The target is a bacterial DUF4359 domain-containing protein.

Target sequence: MESSWLPPRFSLGKMSFLATFGATSFACLGAAMAITNPTPAAYSRYATHQLTQYAQSNICAEAPTAFGLKEECRSLLKSNQPEIQSFIMSHTDRRNFFFFSVYTTDLAIASFLPSYQLQTIGLFQGFYVVRMEQ

Starting nanobody (the binder), numbered sequentially along the chain: QVQLQESGGGLVQAGGSLRLSCAASGRIFLRLVLAWFRQTPGKEREFVAAISLRRGKTLYADSVKGRLTISRGNAKNTVSLQMNVLKPDDTAVYYCAALDLFDLNEFRYWGQGTQVTVSS

The predicted pose of the binder on its target:
């Protein structure tokens, strides 16, 4: 005589299906994020490429034409990719959160220049600068 | 830290020869140009010669053309200054200076200097 005192529930099948669909979708998202969490090697290529393009467009392009400085500047960037990469990575700290990573890069190139700290999130095989402090 | 180290200075008889060397260290992947300047006491620092490190383009002061030759050294990011037919008025402290990527309009980094003395 006790079977009717239980509160009515939404269909157990509907509730179970929604819970199962939500749990499965979340698990698939988590697995995709973990698989696509970018490596330090991927960050080094990204950051080196970004710094190189910035320098070519904003430093070399503005160099005096005398003494061939524009061409010397471009040649330096082309020939020194490994050294630029090593410099960036020696000043970068990675925090790996399993599903994504945060890269903190300290750009202190010279004492007479401003120093910058960049924070970049790596997720879904992409990189997104989220903070730049001076 | 950026450092420039000169070597090869000394005493030499007029008409003689001397070879100066400059080695750059630190963030050398940013270095575009190495140059030589000289200074006598009571006078301003005088440009002598410059060379671009990757393309090897040279520039000389008129006062030293034909007698002094700047070249890239045996090791990376080194330069030499071959000084021939030296005169007493070549007596000075010779400084190595660097031009880097982030300041293309001035020589910001300097060595300690090396003394060159040319006797009569």
């Amino acid at each position: 005589m006790e079977s009717s005192w239980l509160p009515p529930r939404f269909s157990l099948g509907k509730m179970s299906f929604l819970a199962t669909f939500g749990a499965t979708s979340f698990a698939c998202l988590g697995a995709a994020m973990a698989i696509t969490n970018p490596t330090p090697a991927a960050y080094s290529r990204y950051a080196t490429h970004q710094l190189t393009q910035y320098a070519q467009s904003n430093i070399c392009a503005e160099a005096p034409t005398a003494f061939g400085l524009k061409e010397e500047c471009r040649s330096l960037l082309k020939s020194n990719q490994p050294e630029i990469q090593s410099f960036i990575m020696s000043h970068t700290d990675r925090r790996n959160f399993f599903f994504f990573s945060v890269y903190t890069t300290d750009l202190a190139i010279a004492s007479f220049l401003p120093s910058y700290q960049l924070q970049t999130i790596g997720l879904f095989q992409g990189f997104y600068v989220v903070r730049m402090e001076q | 830290q950026v450092q420039l180290q000169e070597s090869g200075g000394g005493l030499v008889q007029a008409g003689g020869s001397l070879r100066l060397s400059c080695a750059a260290s630190g963030r050398i992947f940013l270095r575009l140009v190495l140059a030589w300047f000289r200074q006598t006491p009571g006078k301003e620092r005088e440009f002598v010669a410059a060379i671009s490190l990757r393309r090897g383009k040279t520039l000389y002061a008129d006062s030293v053309k034909g007698r002094l030759t700047i070249s890239r050294g045996n090791a990376k990011n080194t330069v030499s200054l071959q000084m021939n037919v030296l005169k007493p008025d070549d007596t000075a402290v010779y400084y190595c200076a660097a031009l880097d990527l982030f300041d293309l309009n001035e020589f910001r980094y300097w060595g300690q200097g090396t003394q060159v003395t040319v006797s009569s």

All structures and binding effects here are model predictions, not experimental measurements.

Q: In CDR1, the binder's Phe29 rests against target Asn80, Glu83, Ile84 and Phe87. Does Phe29Asn make it a weaker binder?

A: Yes, it is predicted to be much weaker. No reliable bound structure emerges. A small polar amide probably cannot replace the ring that covers the target's greasy Ile84 and Phe87.

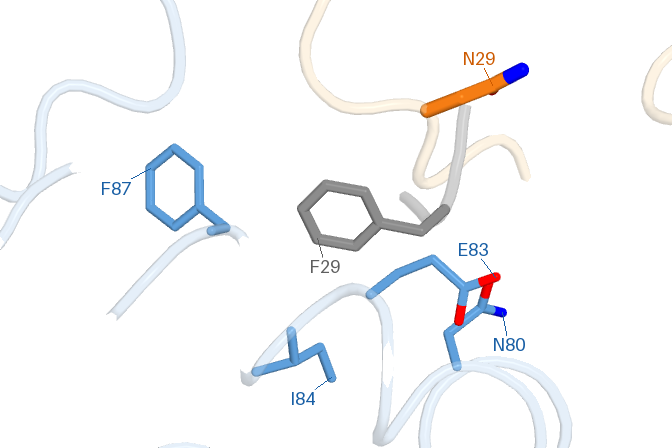
Phe29Asn beside target Asn80, Glu83, Ile84 and Phe87, with the old side chain in gray, the new one in orange and target residues in blue. Only one of the repeated predictions is pictured each time, with dashes for its possible hydrogen bonds; the text goes by what most predictions agree on, which may be fewer bonds.

Q: The binder's Leu104, in CDR3, touches target Ala63. Does the Leu104Phe variant bind more tightly than the starting design?

A: No, predicted binding is essentially unchanged. The ring also reaches target Ile59, Pro64 and Cys73, while the binder's Phe29 loses a backbone hydrogen bond to target Asn80. Extra contact alone does not guarantee a gain, and the mutation is dropped.

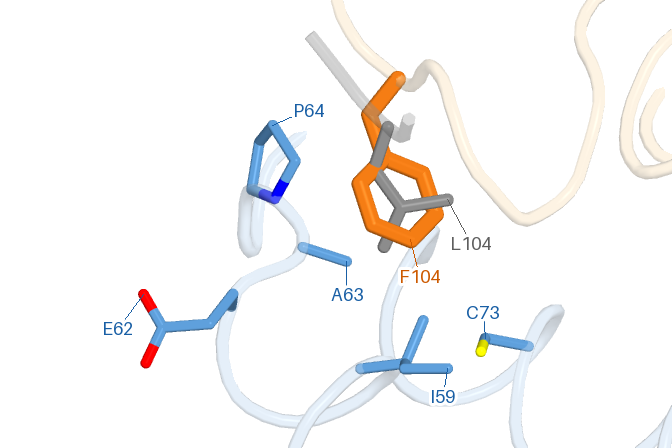
Leu104Phe near target Ile59, Ala63, Pro64 and Cys73.

Q: In the binder's CDR2, Ala50 touches target Phe67, while Arg54 lies along target Glu72, Ser75 and Leu76 and hydrogen-bonds to Ser79. Would you expect Ala50Tyr + Arg54Ala to help engagement?

A: No, the pair is expected to hinder it severely, and the model finds no convincing complex. Tyrosine may crowd target Phe67, and alanine gives up arginine's reach, but the two effects cannot be separated.

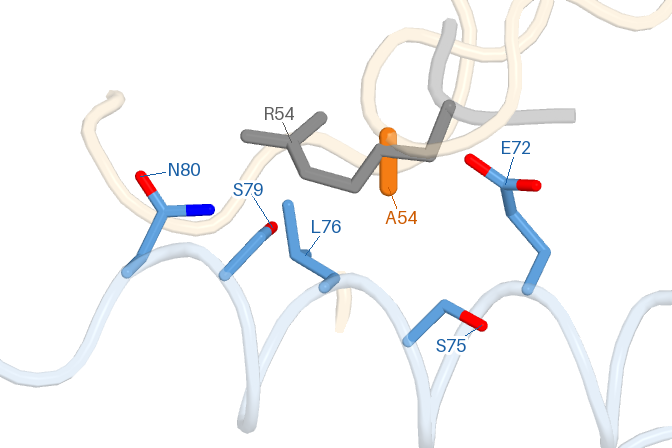
Arg54Ala near target Glu72, Ser75, Leu76 and Ser79.

Q: The binder's Arg54 also bonds to target Glu72 through its backbone. True or false: Arg54Gln alone changes binding very little.

A: False; predicted binding improves, and this becomes the best design so far. Glutamine keeps all of arginine's contacts, so the site seems not to need a long, charged side chain. Elsewhere, binder Leu101 gains contact with target Leu76, and binder Phe29 loses its bond to target Asn80.

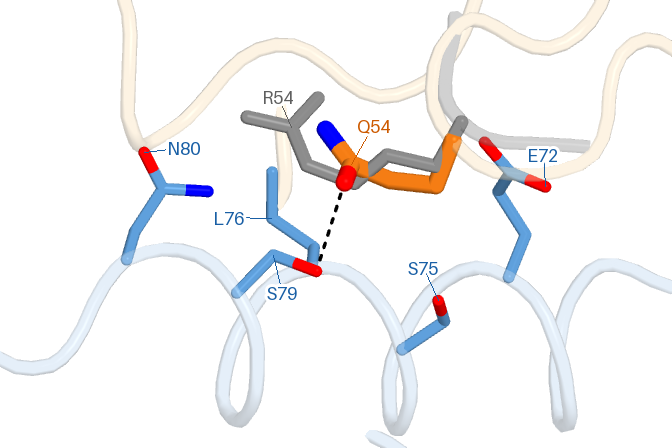
Arg54Gln near target Glu72, Ser75, Leu76 and Ser79.

Q: The binder's Leu32, in CDR1, nestles against target Glu72, Cys73 and Leu76. What is the expected outcome of Leu32Met?

A: Binding is likely to be badly impaired relative to the best design so far, with no dependable placement on the target. Both residues are hydrophobic, so leucine's compact, branched shape may be what this spot requires.

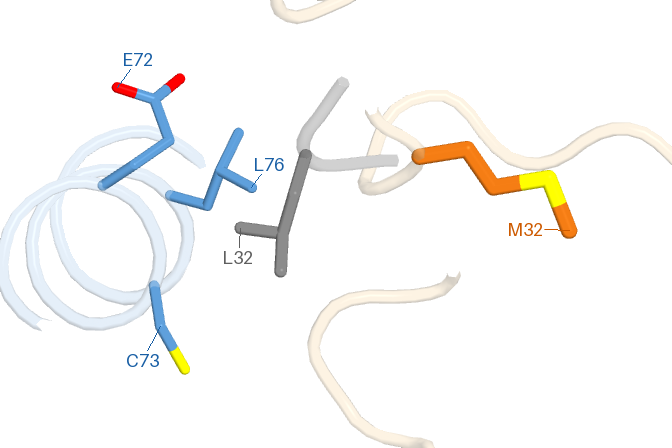
Leu32Met beside target Glu72, Cys73 and Leu76.

Q: Binder Phe29 still covers target Asn80, Glu83, Ile84 and Phe87, and Asp103 in CDR3 touches target Phe112. Does Phe29Tyr + Asp103Met weaken binding?

A: Yes, the prediction is weaker. Both new residues keep the same partners, so the contacts do not explain the loss. Burying tyrosine's hydroxyl could be costly, but either mutation may be responsible.

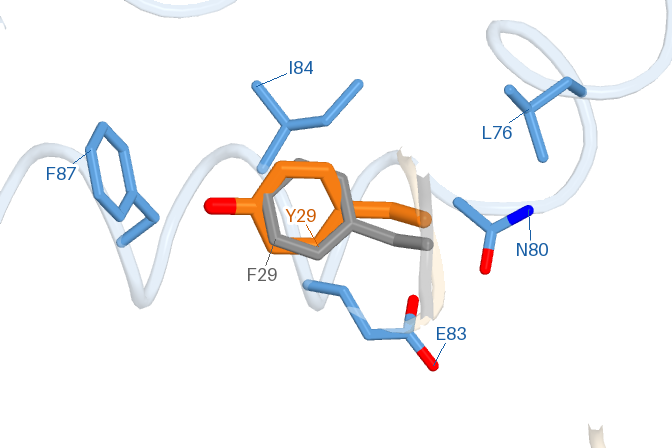
Phe29Tyr near target Asn80, Glu83, Ile84 and Phe87.

Q: The binder's Arg27, in CDR1, leans on target Phe87, and Ile51 in CDR2 only grazes target Phe67. Does Arg27Leu + Ile51Leu bind more tightly than the best design so far?

A: No, computed binding is about the same, and neither mutation is kept. Leu27 touches target Phe87 and Ile109, while Leu51 stays peripheral. Leucine plausibly stands in for the nonpolar stem of arginine.

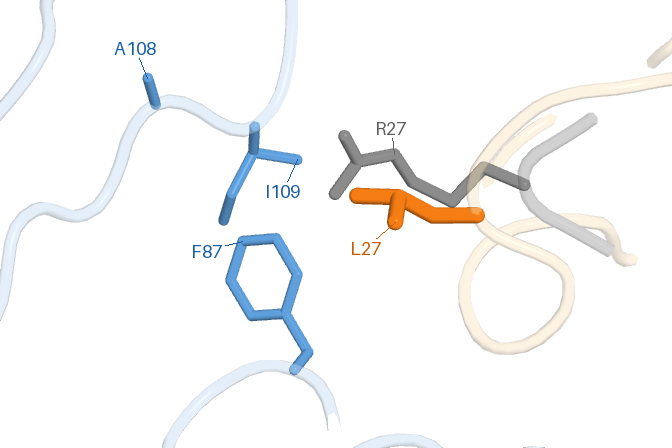
Arg27Leu near target Phe87, Ala108 and Ile109.

Q: In CDR2, binder Ser52 touches target Phe67 and hydrogen-bonds to Glu72, while binder Leu104 now meets target Ala63 and Pro64. Would you expect Ser52Thr + Leu104Met to help?

A: Yes, the pair should help, according to the model, and both mutations are carried forward. Threonine preserves the hydrogen bond and adds a methyl group, while methionine extends to target Ile59 and Cys73. Phenylalanine reached those same residues without a gain, so the benefit may come from methionine's flexibility, from threonine, or from both.

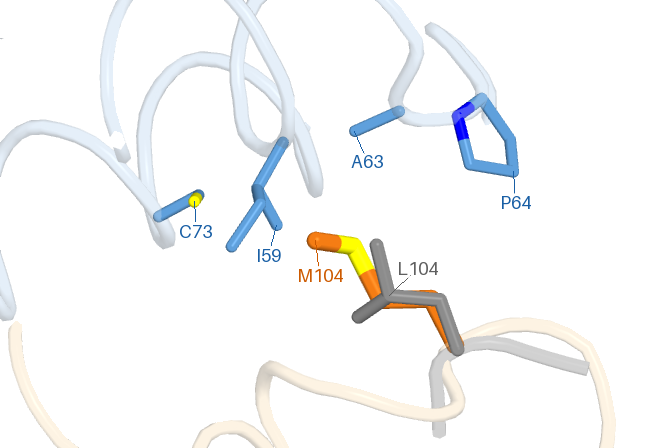
Leu104Met near target Ile59, Ala63, Pro64 and Cys73.

Q: The binder's Arg55, in CDR2, lies against target Glu71, Glu72 and Ser75, with its backbone bonded to Glu72. True or false: Arg55Leu changes binding very little.

A: True, in the prediction, so arginine stays. Leucine retains these contacts. Despite the two nearby glutamates, the backbone bond seems to matter more than a positive charge.

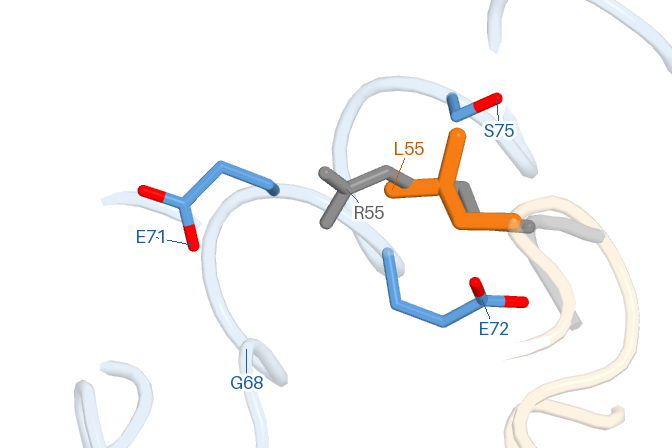
Arg55Leu near target Glu71, Glu72 and Ser75.

Q: Binder Thr52 sits against target Phe67 and hydrogen-bonds to Glu72. What is the expected outcome of Thr52Lys?

A: Binding is likely to be greatly impaired. Lysine still touches both residues but bonds to the backbone of target Phe67 instead of to Glu72, and binder Lys57 loses contact with Phe67. A short hydroxyl side chain apparently suits this site better than a long one of complementary charge.

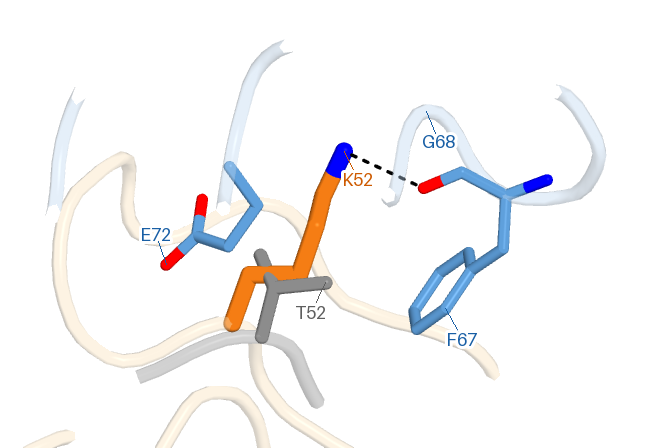
Thr52Lys near target Phe67, Gly68 and Glu72.

Q: In CDR1, the binder's Ile28 and Arg31 make only glancing contact with target Leu76. Does Ile28Met + Arg31Ile weaken binding?

A: No, it is predicted to strengthen it, and both mutations join the best design so far. Neither new residue does more than brush the target. Instead, binder Gln1 reaches target Ala110, binder Arg27 bonds to the backbone of target Ala108, and binder Phe102 meets target Phe112, while binder Leu101 and Met104 shed some contacts. The effect may be indirect, through loop positioning, and cannot be assigned to either mutation.

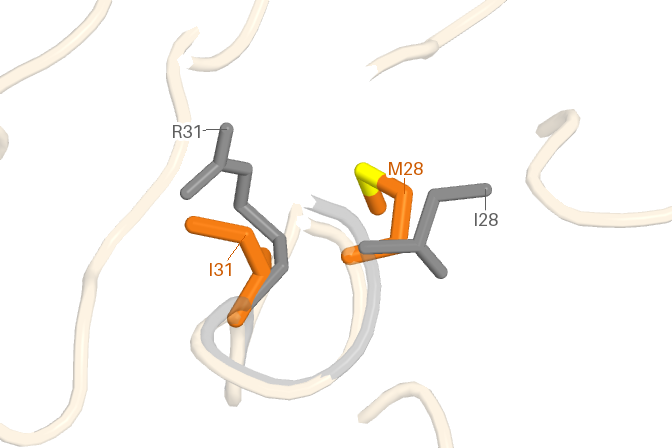
Ile28Met + Arg31Ile, with no target residue close enough to be drawn.

Q: In the binder's CDR3, Leu99 touches target Leu69 and Arg108 rests on target Phe112. Does Leu99Val + Arg108Val bind more tightly than the best design so far?

A: No, modelled binding is weaker. Neither valine holds a stable contact, and binder Phe102 also loses target Phe112. Valine is probably too short, though the trial does not show which position matters more.

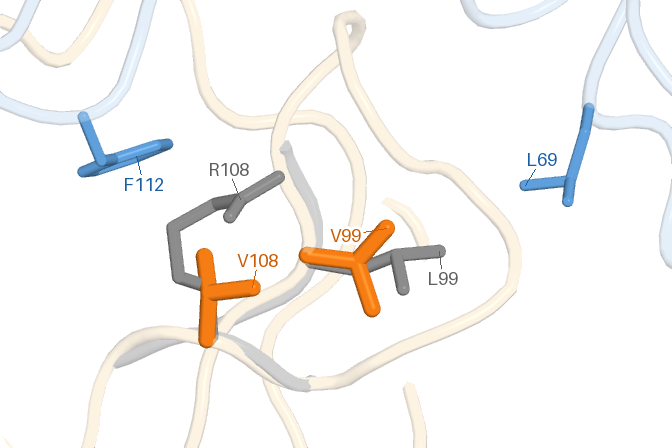
Leu99Val + Arg108Val near target Leu69 and Phe112.

Q: Binder Arg27 now touches target Phe87 and hydrogen-bonds to the backbone of Ala108 and Ile109. Would you expect Arg27Ile to help?

A: No, predicted engagement seems unaffected, and arginine is retained. Isoleucine forms neither bond and only skims target Phe87 and Ile109. Together with the leucine variant, this suggests a tolerant position whose hydrogen bonds add little overall.

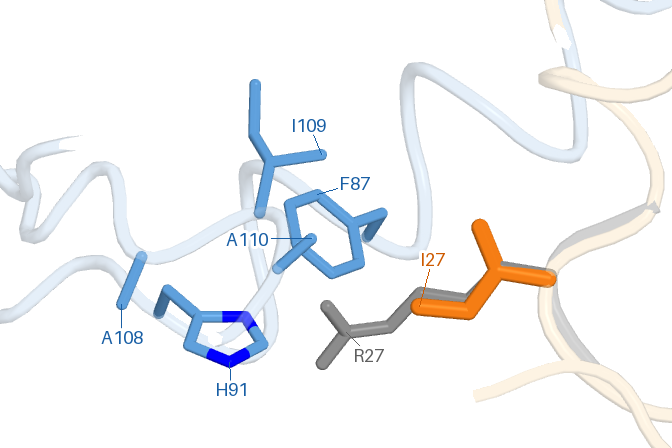
Arg27Ile near target Phe87, Ala108 and Ile109.

Q: The binder's Asp100, in CDR3, has only a faint contact with target Phe112. True or false: Asp100Asn changes binding very little.

A: False; predicted binding deteriorates sharply. Asparagine makes no lasting contact. Binder Gln1 loses target Ala110 and binder Arg27 loses both its bonds to the target backbone, although binder Leu101 and Met104 regain contacts. Aspartate's charge may help hold the loop in shape, which would explain so large an effect from so little direct contact.

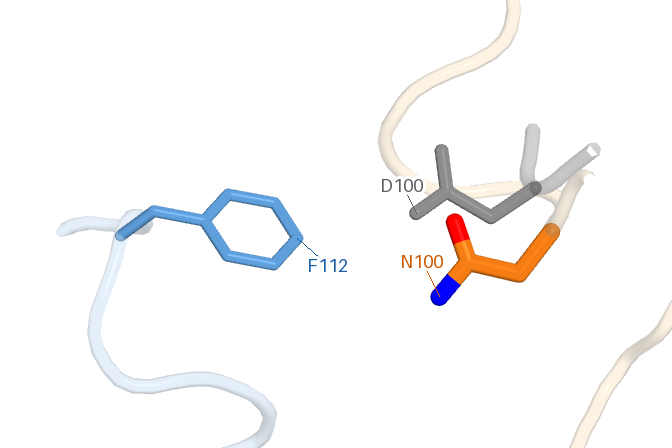
Asp100Asn near target Phe112.

Q: Binder Gln54 lies along target Glu72, Ser75 and Leu76 and hydrogen-bonds to Ser79. What is the expected outcome of Gln54Thr?

A: Binding is likely comparable, so glutamine stays. Threonine gives up target Leu76 and Ser79, but keeps Ser75 and the backbone bond to Glu72, and adds a side-chain bond to Glu72. Neutral polar residues appear to suit this position in more than one way.

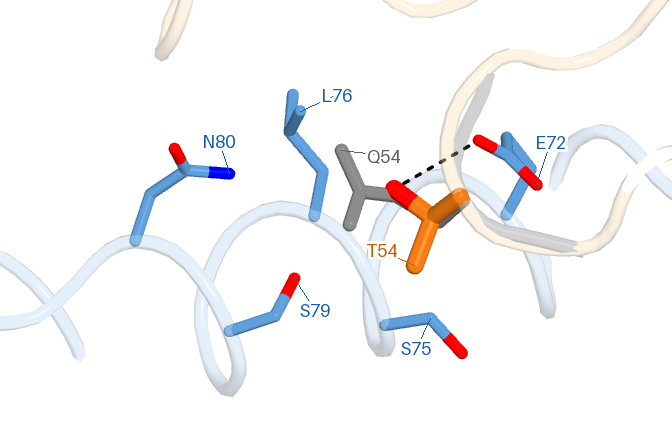
Gln54Thr near target Glu72, Ser75, Leu76 and Ser79.

Q: The binder's Thr58, in CDR2, scarcely reaches target Phe67. Does Thr58Ile weaken binding?

A: No, predicted binding is about unchanged, and the mutation is not adopted. Isoleucine is just as marginal, so its added hydrophobicity probably finds little target surface to cover.

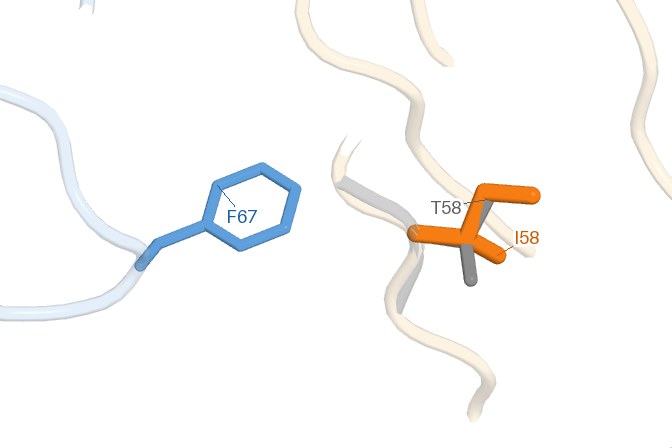
Thr58Ile near target Phe67.

Q: Binder Lys57, in CDR2, lies against target Phe67. Does the Lys57Asn variant bind more tightly than the best design so far?

A: No, computed binding is essentially the same, and lysine remains. Asparagine keeps the contact and adds a hydrogen bond to the backbone of target Phe67, while binder Arg55 loses one to the backbone of target Gly68. The changes may cancel.

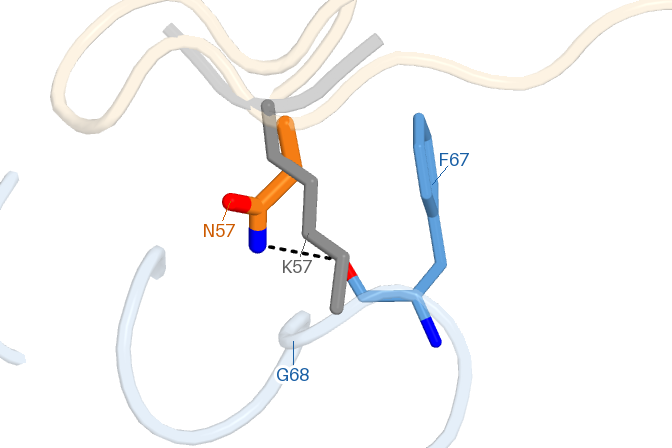
Lys57Asn near target Phe67 and Gly68.

The best design overall carries Ile28Met + Arg31Ile + Ser52Thr + Arg54Gln + Leu104Met. It is predicted to bind far better than the starting nanobody, with a confidently modelled interface.

Final sequence: QVQLQESGGGLVQAGGSLRLSCAASGRMFLILVLAWFRQTPGKEREFVAAITLQRGKTLYADSVKGRLTISRGNAKNTVSLQMNVLKPDDTAVYYCAALDLFDMNEFRYWGQGTQVTVSS

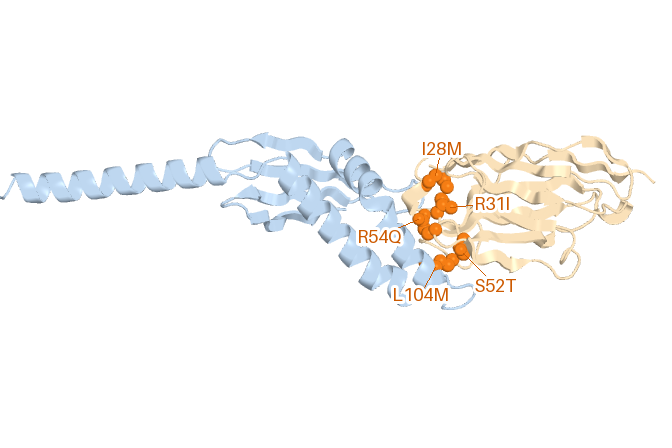
The final complex, with the target in pale blue, the binder in pale orange and side chains that differ from the start as orange spheres.

The predictions favor a binder that covers this target's hydrophobic patches with well-fitted side chains. In CDR1, that means phenylalanine at binder position 29, against target Ile84 and Phe87, and leucine at 32, against target Cys73 and Leu76. Met28 and Ile31 help as a pair, apparently indirectly.

In CDR2, the favored arrangement surrounds target Phe67 and bonds to target Glu72 through the backbone of binder residues 53 to 55. It uses a short hydroxyl side chain at 52 and a neutral polar one, glutamine or threonine, at 54.

In CDR3, binder Leu101, Phe102 and Met104 form a nonpolar surface spanning target Ile59, Ala63, Pro64 and Leu113. Binder Leu99 and Arg108 supply reach to target Leu69 and Phe112, and Asp100 is worth keeping despite its slight contact.

Binder positions 27, 51, 55, 57 and 58 tolerate the substitutions tried. The predictions argue most strongly against asparagine at 29 or 100, methionine at 32, lysine at 52, and the combination Ala50Tyr + Arg54Ala. They also disfavor Phe29Tyr + Asp103Met and shortening both 99 and 108 to valine.